# Minibinder replacements against probable ribonuclease VapC 2

The target is the probable ribonuclease VapC 2 from Alphaproteobacteria.

Target sequence: MVSDSALLDTNIIVDYLNSVPEGREEFERYGNPCISIVTWMEVLVGVPPHLAAATREFLNALNIVALDDAVAERAVALRQRHKMKLPE

Starting binder: MIKEKIEKLLKEIKKENPEAYNTLQWFSALTKFAKKKGKPDKVEETYEDYKEAIKNLSKKILELAKLIYEDVENN

In silico complex, binder last:
Amino acid sequence: MVSDSALLDTNIIVDYLNSVPEGREEFERYGNPCISIVTWMEVLVGVPPHLAAATREFLNALNIVALDDAVAERAVALRQRHKMKLPE
Amino acid sequence: MIKEKIEKLLKEIKKENPEAYNTLQWFSALTKFAKKKGKPDKVEETYEDYKEAIKNLSKKILELAKLIYEDVENN
């Protein structure tokens, strides 16, 4: 039985990296923090230039949830509420 | 104490160079996580890459990066 897992969205991951207390609290609340491939991409878009390798290692140490239809539909719904611009 | 010096320099750098402040916070979080996962090679690699990238910036930024690295290595 997998317990203490949560799918964390992008803003929680970014807040954790920026040492924002609410982000650290939420990130550390779970024993098995998970992210989607969309979150993985979004964090790397915003990475400080000289920390890309270390950030990639950090993200890859988390459980990256496969993008299935249910996860993809939730990601689309979230993006439609706030119209996210794709990286170019 | 080394943690107090780190906090003081962070406050000064936040005023002087907000972009550097944000990068230093990410550097601190990334190295702490790597240390917690038992990957000291990644802590050192991250510091060396960052140090090389900022070597031409102010001595204050370089000193703070070094202090963060040492604090992570010792805790």

Every structure and binding effect described here was predicted by computation, not measured.

## Leu30Met and Ala53Lys

Binder Leu30 lay against target Leu17, Leu51, Ala54, Thr55 and Phe58, and binder Ala53 touched target His50. Predicted affinity decreased sharply, and the starting design remained the baseline. The mutant could not be placed reliably; either longer side chain may have crowded the interface.

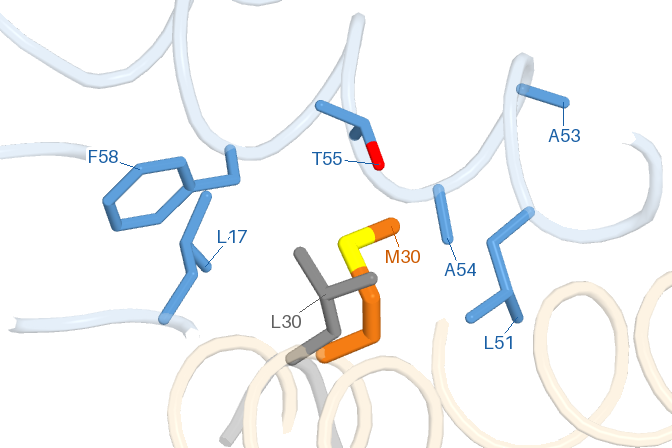
Leu30Met overlaid on the earlier pose near target Leu17, Leu51 and Phe58, with the old side chain gray, the new one orange and target residues blue. Throughout, dashed lines are the polar contacts of just the one model drawn; a bond that most other predictions lack is treated as absent in the text.

## Thr23Asp

Binder Thr23 touched target Pro48 and Leu51. Predicted binding was improved, and this mutant became the baseline. Asp23 kept only Pro48, while binder Phe33 gained target Leu62. These contacts do not clearly explain the gain.

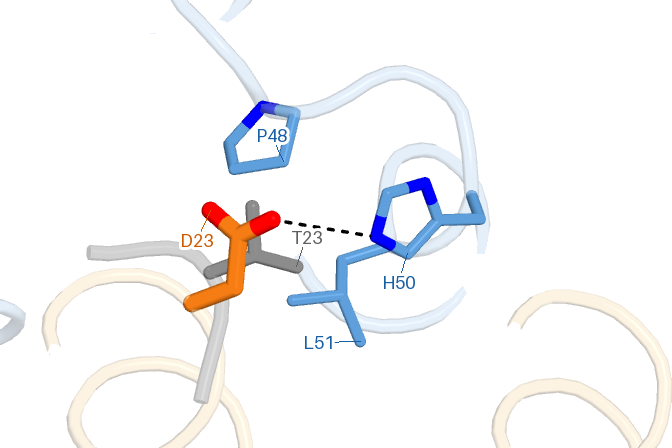
Thr23Asp with target Pro48, His50 and Leu51.

## Gln25Leu

Binder Gln25 rested on target Asn18. The replacement was predicted to be tolerated, without displacing the baseline. Leu25 only grazed target Leu17, Asn18 and Ser19, suggesting that this position contributed little.

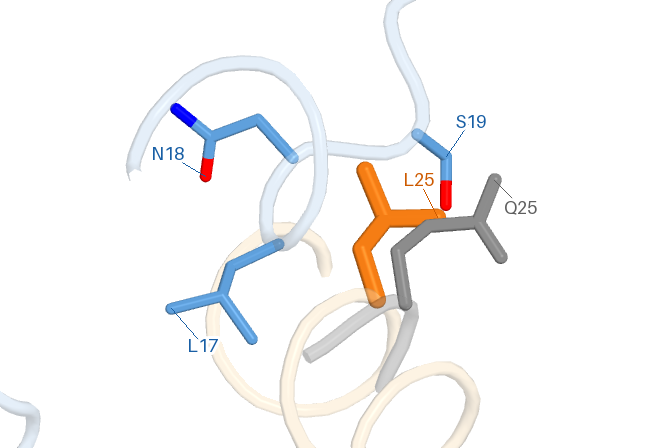
Gln25Leu with target Leu17, Asn18 and Ser19.

## Gln25Glu and Leu30Asn

Binder Gln25 met target Asn18, and Leu30 filled the largely nonpolar patch between target Leu17, Leu51 and Phe58. The calculation strongly disfavored the pair. No dependable binding mode emerged. Burying a polar amide in that patch was probably costly, though Glu25 may have contributed.

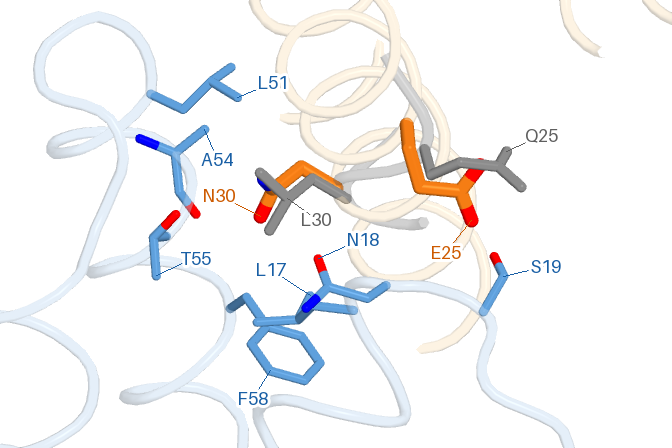
Leu30Asn and Gln25Glu overlaid on the earlier pose near target Leu17, Asn18, Leu51 and Phe58.

## Trp26Leu

Binder Trp26 contacted target Leu17, Asn18, Val47, Pro48, Leu51 and Thr55, hydrogen bonding to Thr55 and, backbone to backbone, to Leu17. Predicted affinity decreased. Leu26 kept much of the nonpolar packing but lost Asn18, Thr55 and the hydrogen bonds, and binder Leu30 and Phe33 also lost contacts. The site seems to need the indole's breadth and its NH donor.

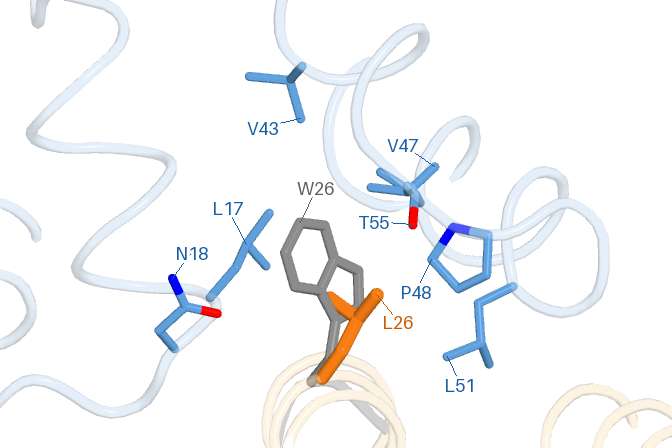
Trp26Leu with target Leu17, Val47, Pro48, Leu51 and Thr55.

## Ala29Val, Phe33Leu and Ala53Gly

Binder Ala29 touched target Tyr16 and Leu17, Phe33 met target Phe27, Phe58, Ala61 and Leu62, and Ala53 touched target His50. The combination was predicted to be severely damaging. Its placement was uncertain, but crowding by the branched valine or loss of the aromatic ring could be responsible.

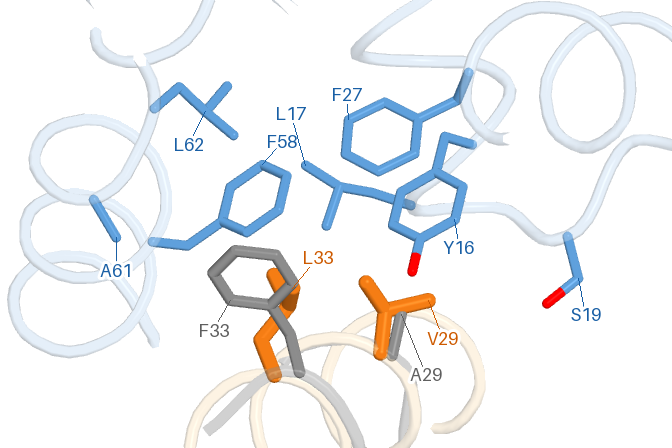
Phe33Leu and Ala29Val overlaid on the earlier pose near target Tyr16, Leu17, Phe27 and Phe58.

## Phe33Asp

Binder Phe33 covered target Phe27, Phe58, Ala61 and Leu62. Predicted binding was greatly reduced. The model found no convincing complex, probably because a small carboxylate cannot cover this hydrophobic surface and is costly to strip of water.

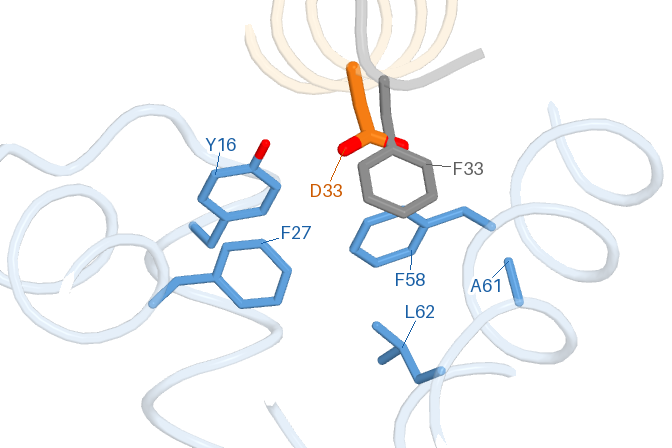
Phe33Asp with target Phe27, Phe58, Ala61 and Leu62.

## Ala34Phe and Glu45Lys

Neither binder Ala34 nor Glu45 contacted the target consistently. Predicted affinity increased greatly, and both replacements entered the baseline. Phe34 reached target Glu57 and Phe58, binder Gln25 gained packing and a backbone hydrogen bond with target Ser19, and Lys45 made no lasting contact. The ring plausibly extended the hydrophobic interface, although the charge reversal may also have helped near target Glu57.

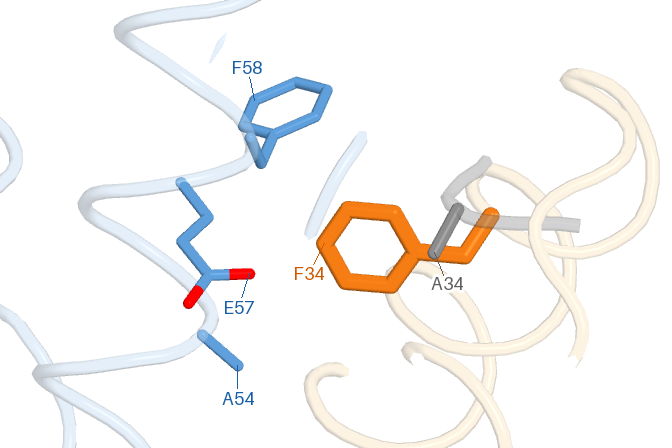
Ala34Phe with target Ala54, Glu57 and Phe58.

## Ala29Ser

Binder Ala29 sat against target Leu17. Predicted binding was essentially unchanged, so the baseline stood. Ser29 kept that contact and hydrogen bonded to target Ser19 and the backbone of Tyr16 and Leu17. The new bonds may only have repaid the cost of desolvating the hydroxyl.

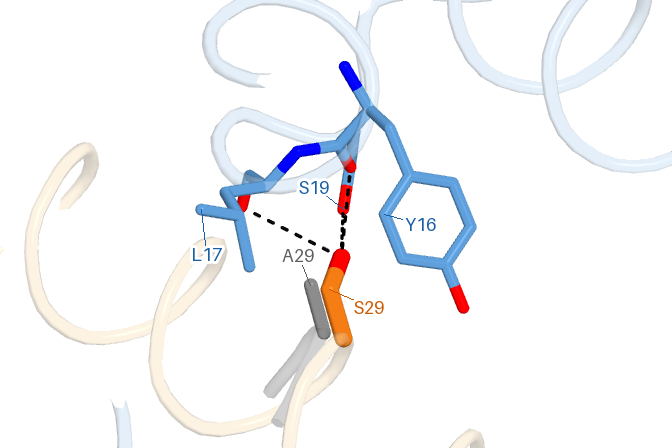
Ala29Ser with target Tyr16, Leu17 and Ser19.

## Glu4Lys, Ala29Ser and Ala53Gly

Binder Glu4, in the first helix, had no regular partner, while Ala29 touched target Leu17 and Ala53 target His50. The calculation favored this mutant, and all three replacements were carried forward. Ser29 made the same bonds as before, the Gly53 backbone hydrogen bonded to target His50, and binder Phe34 gained target Ala54. Lys4 stayed off the interface. Since serine alone had been neutral, the gain probably involved the other replacements.

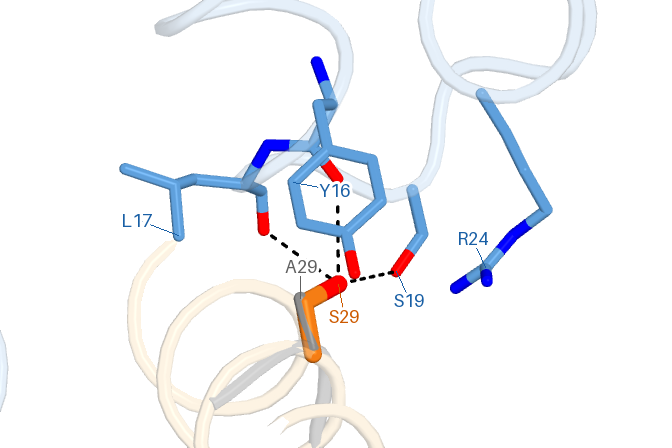
Ala29Ser with target Tyr16, Leu17, Ser19 and Arg24.

## Phe27Trp, Phe33Leu and Phe34Asn

Binder Phe27 touched target Leu51, Phe33 met target Phe58 and Ala61, and Phe34 met target Ala54, Glu57 and Phe58. A large decrease in affinity was predicted. No reliable arrangement was found. Removing both rings around target Phe58 is a likely cause, though the bulkier Trp27 may also have interfered.

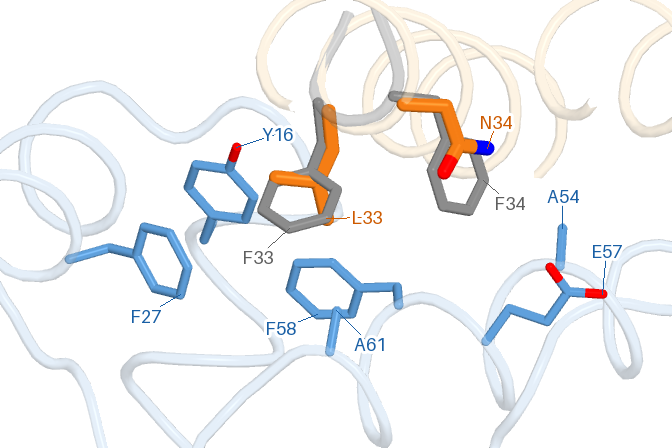
Phe33Leu and Phe34Asn overlaid on the earlier pose near target Glu57, Phe58 and Ala61.

## Ser29Asn and Phe34Leu

Binder Ser29 hydrogen bonded to target Tyr16, Leu17 and Ser19, and Phe34 lay on target Ala54, Glu57 and Phe58. This pair was heavily disfavored by the calculation. Asn29 lost the Tyr16 bond, Leu34 retained only Glu57, and binder Asp23 and Trp26 left target Pro48. A poorer fit at either position may have shifted the helix.

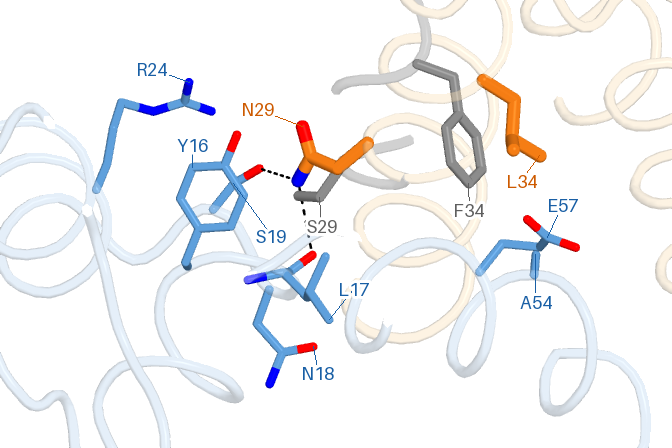
Ser29Asn and Phe34Leu with target Tyr16, Leu17, Ser19, Ala54 and Glu57.

## Gln25Leu, Trp26Ile and Tyr50Met

Binder Gln25 touched target Asn18 and hydrogen bonded to Ser19, Trp26 spanned the site from target Leu17 to Thr55, and Tyr50 touched target Leu51. Predicted binding was much reduced. Leu25 made only glancing contact, and Ile26 and Met50 each met only Leu51. Loss of the indole's packing and hydrogen bonding seems the likeliest reason.

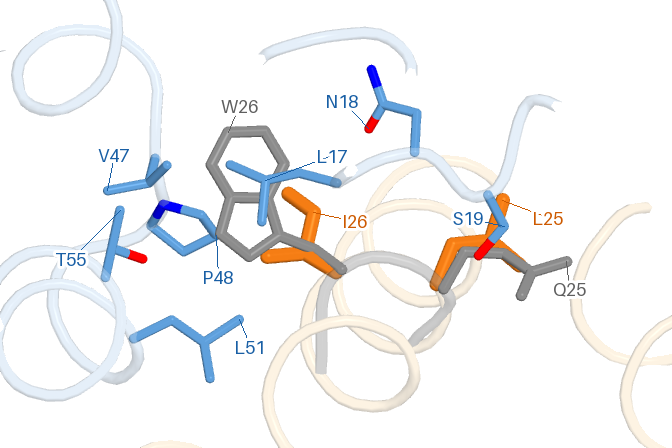
Trp26Ile and Gln25Leu with target Leu17, Asn18, Ser19, Leu51 and Thr55.

## Gln25Leu and Lys42Leu

Binder Gln25 engaged target Asn18 and Ser19, and Lys42 formed a salt bridge with target Glu57. Predicted affinity hardly moved, and the baseline was retained. Leu25 rested on Ser19 and Leu42 on Glu57. The lost polar interactions were apparently dispensable, perhaps because water competes for them.

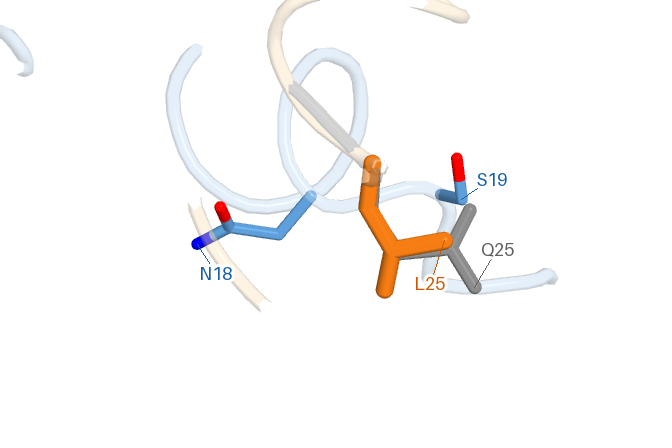
Gln25Leu with target Asn18 and Ser19.

## Gln25Glu and Phe34His

Binder Gln25 contacted target Asn18 and Ser19, and Phe34 covered target Ala54, Glu57 and Phe58. The replacements were predicted to be highly damaging. Glu25 kept a hydrogen bond to Ser19, but His34 only brushed the surface, and binder Trp26 and Phe27 lost target Pro48 and Leu51, respectively. The smaller, more polar ring probably packed poorly, although the new charge at position 25 cannot be excluded.

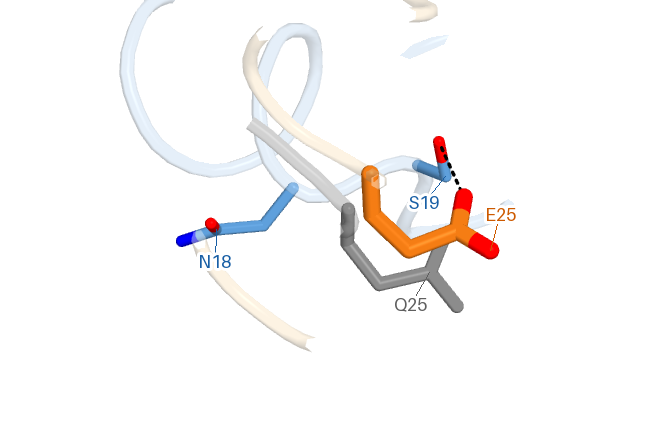
Gln25Glu with target Asn18 and Ser19.

## Lys11Glu, Trp26Ile and Tyr50Met

Binder Lys11 had no persistent contact, Trp26 packed widely and bonded to target Leu17 and Thr55, and Tyr50 touched target Leu51. The calculation disfavored the mutant. Glu11 stayed clear and Met50 kept Leu51. Ile26 reached target Leu17, Pro48 and Leu51 without hydrogen bonding, and binder Gln25 lost packing and a hydrogen bond with target Ser19. Isoleucine again appeared too small for the site.

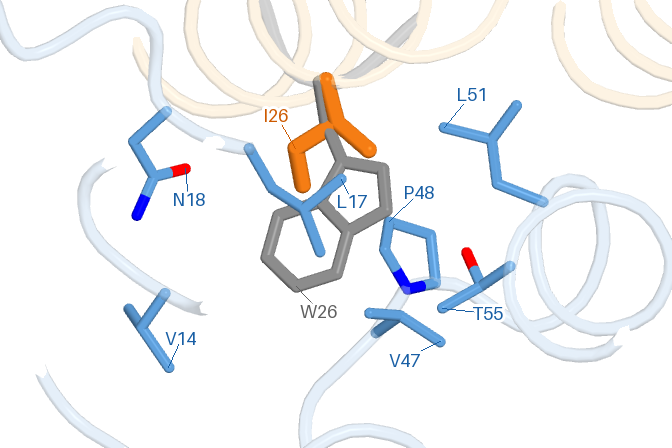
Trp26Ile with target Leu17, Val47, Pro48, Leu51 and Thr55.

## Trp26Phe, Phe34Leu and Asp49Asn

Binder Trp26 lay among target Leu17, Val43, Val47, Leu51 and Thr55, Phe34 met target Ala54, Glu57 and Phe58, and Asp49 grazed target His50. Predicted affinity decreased steeply. The binder's position was unresolved. Phenylalanine lacks the indole NH and leucine offers less surface than a ring, so two packing sites may have weakened together.

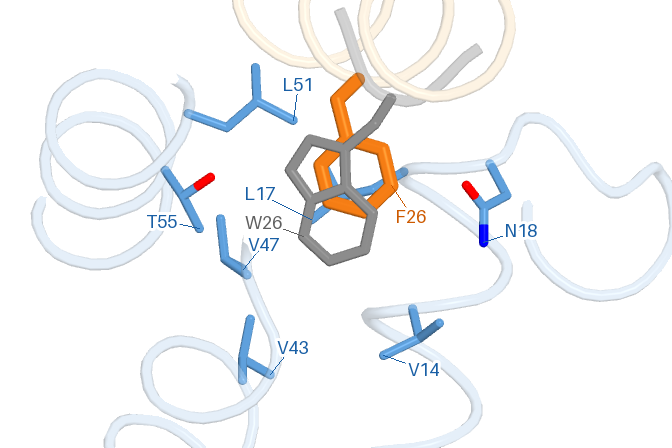
Trp26Phe with target Leu17, Val43, Val47, Leu51 and Thr55.

## Phe33Lys

Binder Phe33 lay against target Phe58 and Ala61. The calculation strongly disfavored lysine here. No trustworthy complex was obtained, as with aspartate, suggesting that this surface needs nonpolar cover and accepts neither charge.

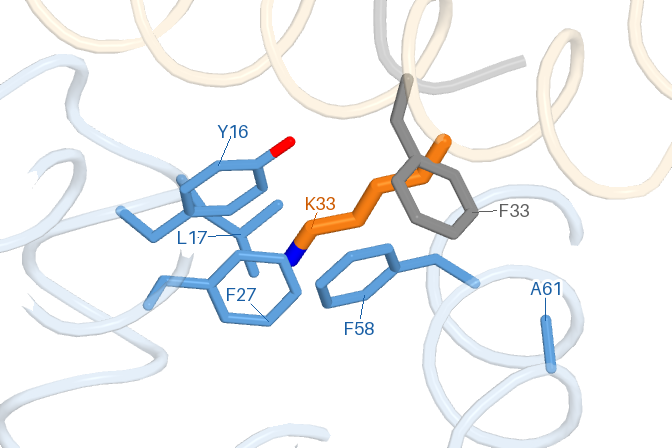
Phe33Lys overlaid on the earlier pose near target Phe27, Phe58 and Ala61.

## The resulting design

The best design carried Glu4Lys, Thr23Asp, Ala29Ser, Ala34Phe, Glu45Lys and Ala53Gly. Its interface was modelled with confidence, and its predicted binding was greatly improved over the start.

Final binder: MIKKKIEKLLKEIKKENPEAYNDLQWFSSLTKFFKKKGKPDKVEKTYEDYKEGIKNLSKKILELAKLIYEDVENN

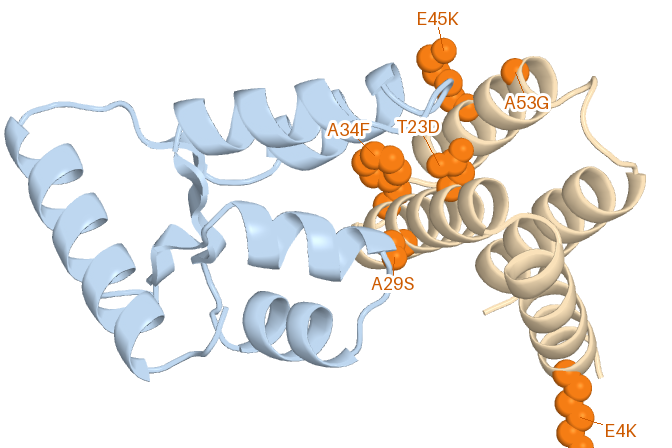
The final complex, with the target pale blue, the binder pale orange and side chains that differ from the start as orange spheres.

## What this target wants from a binder

The predictions favor a helix laying large hydrophobic side chains across target Leu17, Leu51 and Phe58. In the binder, that means tryptophan at 26, for broad packing and a hydrogen bond to target Thr55, leucine at 30, and phenylalanines at 33 and 34 beside target Phe58. Single replacements support positions 26 and 33, whereas the evidence for 30 and 34 comes from combined mutants.

Around this core, the calculation favored aspartate over threonine at binder position 23 and accepted alanine or serine at 29 and alanine or glycine at 53. Leucine was tolerated at 25 and, alongside it, at 42, so the polar contacts there appear optional.

The predictions argue against a smaller residue at 26 or a charge at 33. With less certainty, they also disfavor replacing Leu30, putting a smaller or polar side chain at 34, and going larger than serine at 29.